A binder for this site has to satisfy two kinds of surface at once. The centre of the patch is greasy, with leucine, phenylalanine, tryptophan and alanine side chains, and wants to be covered by nonpolar groups that shed water. Around and among these sit acidic residues and a few arginines, which reward an opposite charge and penalize a like one. A good binder must fill the middle without leaving a charge stranded at the edge.

The target is a DinB-like domain-containing protein from a Vulcanimicrobiota bacterium, and the binder is a nanobody. No experiment stands behind what follows: the structures and the shifts in binding alike came from computation, so whether any of these designs really binds is unknown.

Target sequence: MSAARARARRYGLRVVFADLGDWAACELLAEYDARNREIRVNRRVAGSLRGTELRRFVDLAVAHELYHHREAIGEVRRLEKRSEREAAADAFALTVVALQ

Starting nanobody sequence: QVQLVESGGGLVQAGGSLRLSCAASRRTEVLNAIAWFRQAPGKEREFVAKIRLLGGGTTYGDSVKGRFTISRDKGKNTVYLQMDSLKPEDTAVYYCAARRLFRKRPGENAYDYWGQGTQVTVSS

Residues are numbered sequentially along each chain, not by an antibody scheme. In the starting model, the nanobody's third loop (CDR3) supplied much of the contact. Its Phe102 lay against target residues Leu29, Leu60, Ala61 and His64, while its Arg100 paired with target Asp90. From the second loop (CDR2), Leu54 met target Leu49 and Phe57. In the first loop (CDR1), Val30 touched target Leu60 and Leu94, and Glu29 sat uncomfortably near the like charge of target Asp90. Each mutant below carried one change to the best design so far, called the reference.

## N32L

The first mutant replaced Asn32, in CDR1, with leucine. Its interface score against the target was likely far better than that of the reference, here the starting design. Asn32 had made only slight contact with target Trp23, whereas Leu32 rested firmly against it. Nanobody Arg100 also gained a salt bridge with target Glu86. A plausible reason is that a nonpolar side chain suits the face of a tryptophan better than a polar amide does. N32L became the reference.

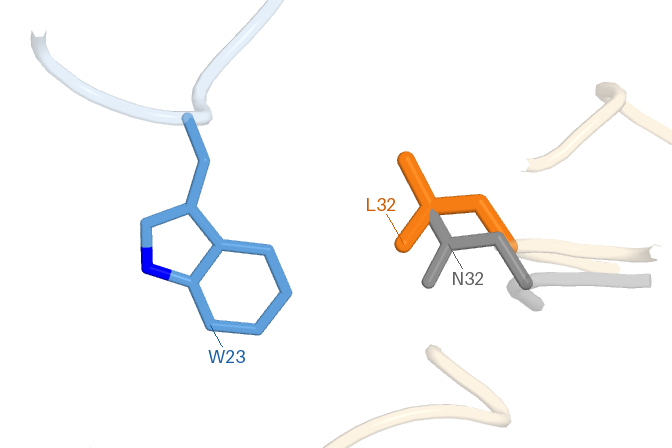
Close-up of N32L beside target Trp23, with the old side chain in gray, the new one in orange and the target's residues in blue. The close-ups each come from a single predicted structure, whose polar contacts are dashed; only those that persist from model to model count as bonds in the text.

## V30M

Next, Val30, also in CDR1, became methionine. The V30M variant's binding to the target was predicted to outperform the reference. Val30 had touched target Asp90 and Leu94; the longer Met30 kept both and added Leu60. Nanobody Phe102 also gained contact with target Ala30 and Phe57, though nanobody Arg105 lost its contact with target Arg82. The extra length probably helped by covering more of the greasy surface. V30M joined N32L in the reference.

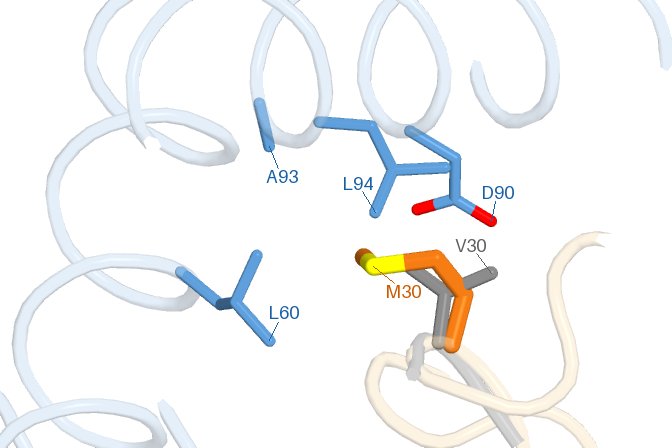
Close-up of V30M near target residues Leu60, Asp90, Ala93 and Leu94.

## R99Y

This mutant exchanged Arg99, in CDR3, for tyrosine. Against the target, the R99Y form was predicted to perform far worse than the reference. Arg99 had formed a salt bridge with target Glu27, and its side chain had hydrogen-bonded to the backbone of target Cys26. With Tyr99 the model found no placement it could trust, so no new contacts can be read. Tyrosine cannot replace the positive charge, which may be part of the reason. The reference stayed N32L/V30M.

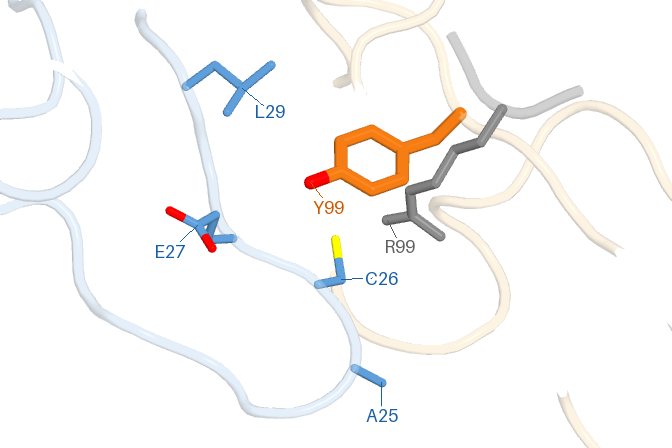
Close-up of R99Y near target residues Ala25, Cys26, Glu27 and Leu29.

## F102V

Here Phe102, in CDR3, was cut down to valine. Under F102V, the interface with the target was predicted to become far weaker. Phe102 had reached six target residues: Leu29, Ala30, Phe57, Leu60, Ala61 and His64. Again the model gave no reliable arrangement for the mutant. Valine is nonpolar too, but much smaller, so it likely left much of this greasy surface uncovered. The reference was unchanged.

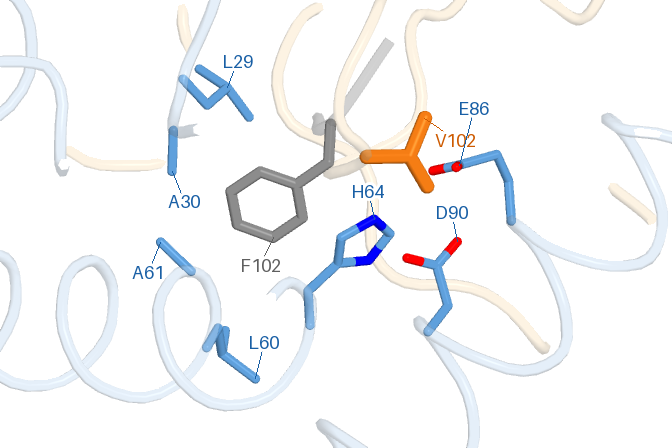
Close-up of F102V near target residues Leu29, Ala30, Leu60, Ala61, His64, Glu86 and Asp90.

## R103E

The next change reversed a charge, turning Arg103 in CDR3 into glutamate. Its interface score against the target was likely better than that of the reference. Arg103 had made only light contact with target Glu27 and Leu28, while Glu103 formed a salt bridge with target Arg82. The neighbours rearranged: the Arg100 side chain gave up its bonds to target Glu86 and hydrogen-bonded to the backbone of target Ser83 instead, and Lys104 moved against target Leu28. The opposite charge facing Arg82 is the likeliest reason for the gain. The reference became N32L/V30M/R103E.

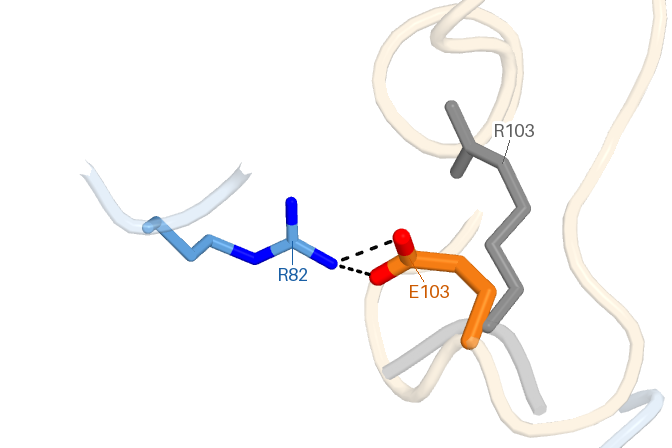
Close-up of R103E near target Arg82.

## A33N

Ala33, in CDR1, was then changed to asparagine. The A33N variant's binding to the target was predicted to run about parallel to the reference. Ala33 had no steady contact with the target, and Asn33 gained a hydrogen bond to target Glu27. That bond brought no clear benefit, perhaps because a polar group must give up water to make it. The change was not carried forward.

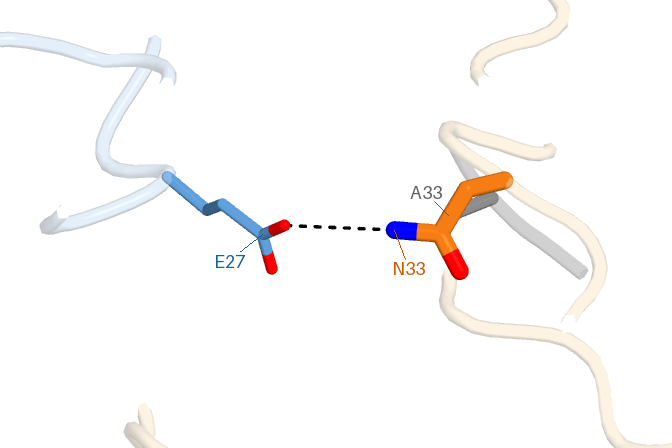
Close-up of A33N near target Glu27.

## R99N

Position 99 came up again, now with asparagine in place of arginine. Against the target, the R99N form was predicted to perform far worse than the reference. In this reference Arg99 held target Glu27 by a salt bridge, by direct packing and by a side-chain hydrogen bond to its backbone. Asn99 merely grazed target Cys26. Contacts from nanobody Leu32 and Arg52 to target Trp23 also vanished. Asparagine is polar but short and uncharged, so it probably could not replace the grip on Glu27. The reference held.

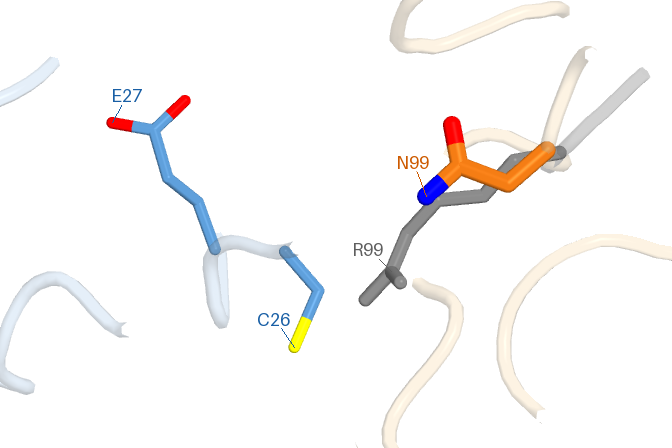
Close-up of R99N near target residues Cys26 and Glu27.

## R52W

In CDR2, Arg52 was replaced by tryptophan. Under R52W, the interface with the target was predicted to become weaker. Arg52 had lain against target Trp23; Trp52 kept that contact and added target Ala24. On contacts alone the mutant should have looked at least as good, so they do not explain the loss. The reference was kept.

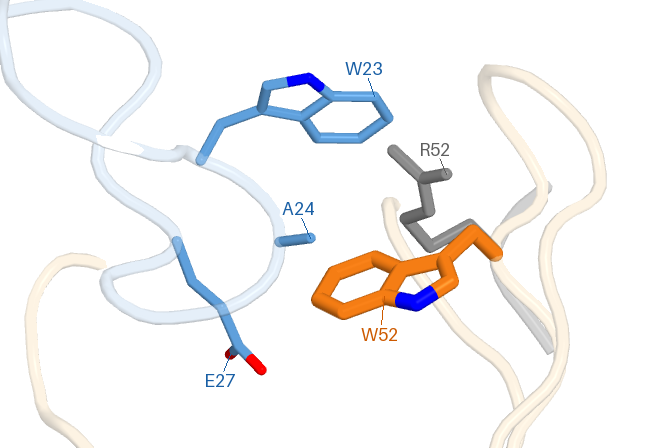
Close-up of R52W near target residues Trp23, Ala24 and Glu27.

## R99M

Methionine was the next substitute for Arg99. The mutant's interface score against the target was likely far worse than that of the reference. Met99 lay against target Cys26 but made none of arginine's contacts with target Glu27. Nanobody Arg52 picked up a salt bridge with Glu27, yet Met30 lost target Leu60 and Leu32 lost target Trp23. Methionine is long but uncharged, which suggests that reach without charge is not enough here. The reference did not change.

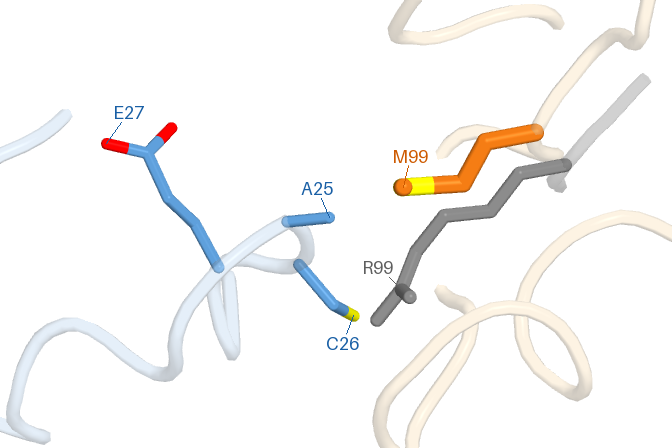
Close-up of R99M near target residues Ala25, Cys26 and Glu27.

## L101Y

Leu101, in CDR3, became tyrosine. The L101Y variant's binding to the target was predicted to fall far short of the reference. Leu101 had rested on target Leu29, and Tyr101 touched both Leu29 and Leu60. Its neighbours lost ground, however: Arg100 left target Glu86, Phe102 left Phe57 and Lys104 left Glu31. The bulkier ring may have crowded the residues around it. The reference stayed in place.

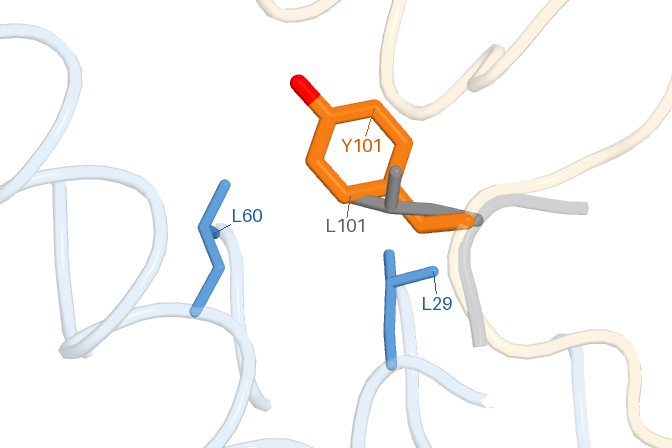
Close-up of L101Y near target residues Leu29 and Leu60.

## L54F

This mutant put phenylalanine in place of Leu54 in CDR2. Against the target, the L54F form was predicted to perform about on a par with the reference. Leu54 had touched target Leu49, Glu53 and Phe57. Phe54 kept Leu49 and Phe57 and added Trp23, Leu29 and Val45, while nanobody Leu32 lost its contact with Trp23. The wider nonpolar contact may have been offset by that loss. The reference kept Leu54.

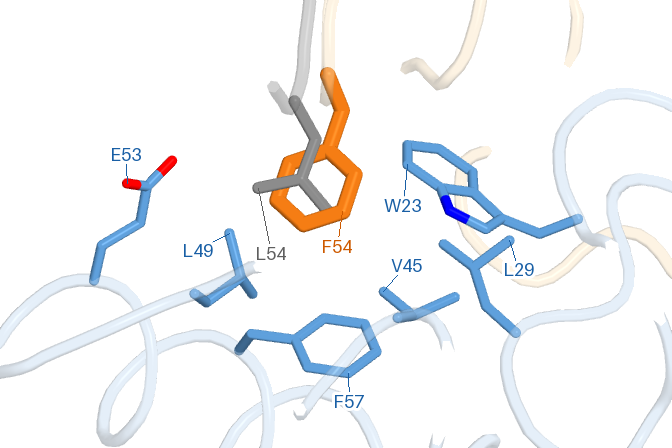
Close-up of L54F near target residues Trp23, Leu29, Val45, Leu49, Glu53 and Phe57.

## K104Y

Lys104, in CDR3, was changed to tyrosine. Under K104Y, the interface with the target was predicted to become far weaker. Lys104 had paired with target Glu65 in a salt bridge and lain against target Leu28 and Glu31. Tyr104 instead touched target Trp23, Cys26, Glu27 and Leu28, and the whole nanobody shifted on the surface. Several CDR1 contacts disappeared, among them Leu32 with Trp23. Losing the positive charge near Glu65 probably contributed. The reference remained as before.

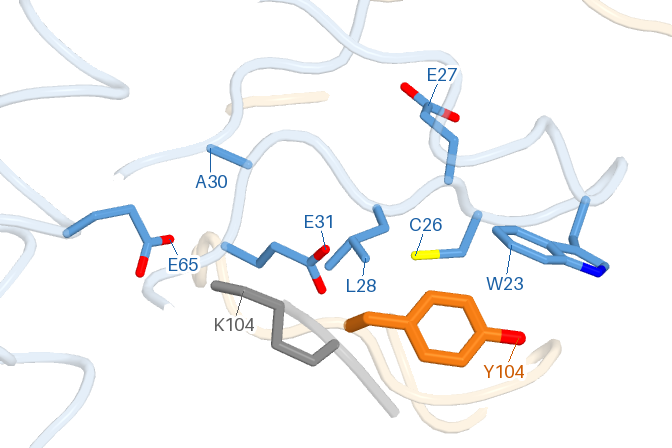
Close-up of K104Y near target residues Trp23, Cys26, Glu27, Leu28, Ala30, Glu31 and Glu65.

## K104M

The same lysine was next replaced by methionine. The mutant's interface score against the target was likely far worse than that of the reference. Met104 kept the contact with target Leu28 but lost both the salt bridge with Glu65 and the contact with Glu31. Nanobody Arg100 also lost its hydrogen bond to the backbone of target Ser83, and Phe102 its contact with Phe57. Since methionine is flexible and fairly long but neutral, the missing charge is a likely cause. The reference was retained.

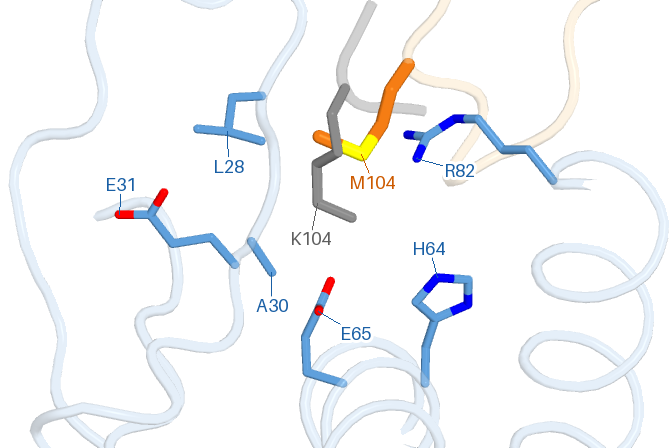
Close-up of K104M near target residues Leu28, Ala30, Glu31, His64, Glu65 and Arg82.

## R99Y, on the newer reference

Tyrosine returned at position 99, this time in a reference that also carried R103E. The R99Y variant's binding to the target was predicted to underperform the reference by a wide margin. Now a placement could be read. Tyr99 lay against target Cys26, and its side chain kept a hydrogen bond to the backbone of target Glu27, but the salt bridge was gone. The nanobody shifted, and Leu32 again lost target Trp23. The backbone bond alone evidently did not make up for the lost charge pairing in this model. Arg99 stayed in the reference.

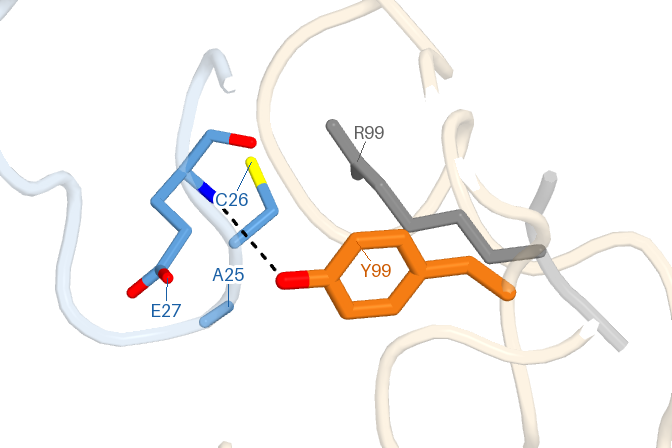
Close-up of R99Y, made on the newer reference, near target residues Ala25, Cys26 and Glu27.

## E103W

Glu103, in CDR3, was swapped for tryptophan. Against the target, the E103W form was predicted to perform far worse than the reference. Glu103's salt bridge with target Arg82 was lost, and Trp103 only brushed target Cys26 and Glu27. Nanobody Lys50 also lost its salt bridge with Glu27, and Phe102 its contact with Ala30. A large neutral ring could not stand in for the negative charge, which likely explains part of the drop. Glu103 was kept.

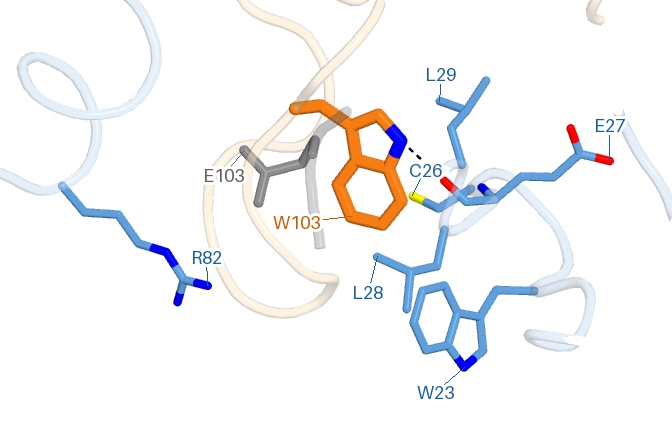
Close-up of E103W near target residues Trp23, Cys26, Glu27, Leu28, Leu29 and Arg82.

## F102L

Phe102 was then changed to leucine, a milder cut than valine. Under F102L, the interface with the target was predicted to become far weaker. Leu102 still touched target Leu60, Ala61 and His64 but gave up Leu29, Ala30 and Phe57. Nanobody Leu101 gained Leu60, which did not compensate. Leucine is nonpolar but smaller than phenylalanine, so lost coverage is the probable reason. Phe102 stayed in the reference.

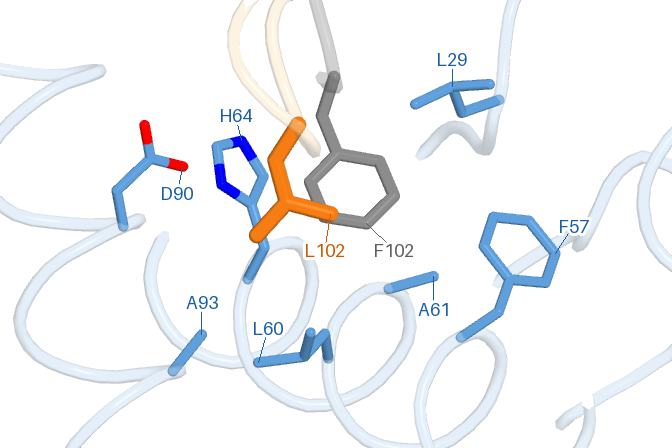
Close-up of F102L near target residues Leu29, Phe57, Leu60, Ala61, His64, Asp90 and Ala93.

## R105K

Finally, Arg105 in CDR3 became lysine. The mutant's interface score against the target was likely worse than that of the reference. Both side chains lay against target Arg82 despite the like charge, so the direct contacts looked the same. The one recorded loss was the Arg100 hydrogen bond to the backbone of target Ser83, which hardly settles the cause. Arg105 was kept.

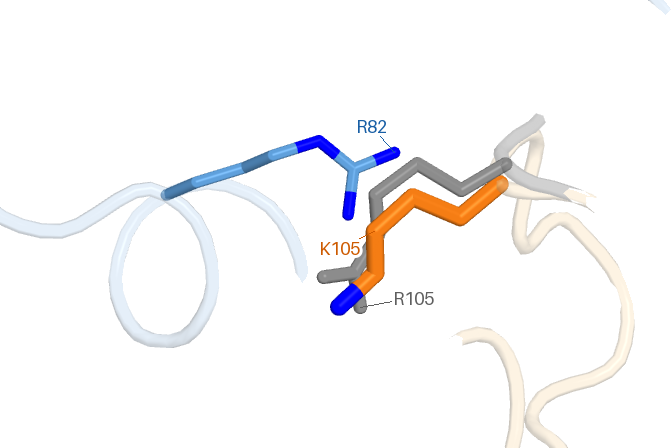
Close-up of R105K near target Arg82.

## The final design

The best design overall was N32L/V30M/R103E, predicted to bind far better than the starting nanobody.

Final nanobody sequence: QVQLVESGGGLVQAGGSLRLSCAASRRTEMLLAIAWFRQAPGKEREFVAKIRLLGGGTTYGDSVKGRFTISRDKGKNTVYLQMDSLKPEDTAVYYCAARRLFEKRPGENAYDYWGQGTQVTVSS

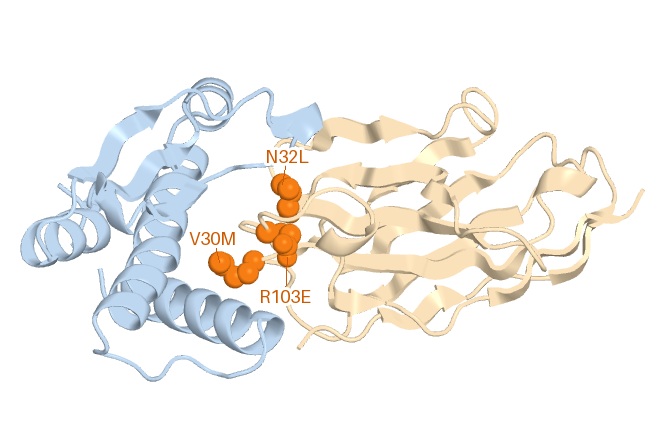
The whole final complex, with the target in pale blue, the nanobody in pale orange and the side chains that differ from the start as orange spheres.

## What this target wants from a binder

The predictions favor a CDR3 that combines one large aromatic residue with well-placed charges. At position 102 they favor phenylalanine, since both smaller nonpolar side chains fared far worse against the greasy patch around target Leu29, Phe57 and Leu60. At 99 they favor arginine facing target Glu27: tyrosine, asparagine and methionine all fell far behind, and none carries a positive charge. At 104 they favor lysine near Glu65, where tyrosine and methionine failed to replace it. At 103 they favor glutamate opposite Arg82, ahead of both arginine and tryptophan.

In CDR1, nonpolar side chains were favored at two positions: leucine at 32 against target Trp23, and methionine at 30 against Leu60 and Leu94. Position 54 seems more tolerant, with leucine and phenylalanine about equal, and so does 33, where an added hydrogen bond changed little.

The predictions advise against trading a paired charge for a neutral side chain, and against assuming that more contact means a better interface. L101Y and R52W both touched more of the target at the changed position, yet both were predicted to be worse. Leucine at 101 and arginine at 52 and 105 are therefore the safer choices, although for 52 and 105 the contacts do not say why.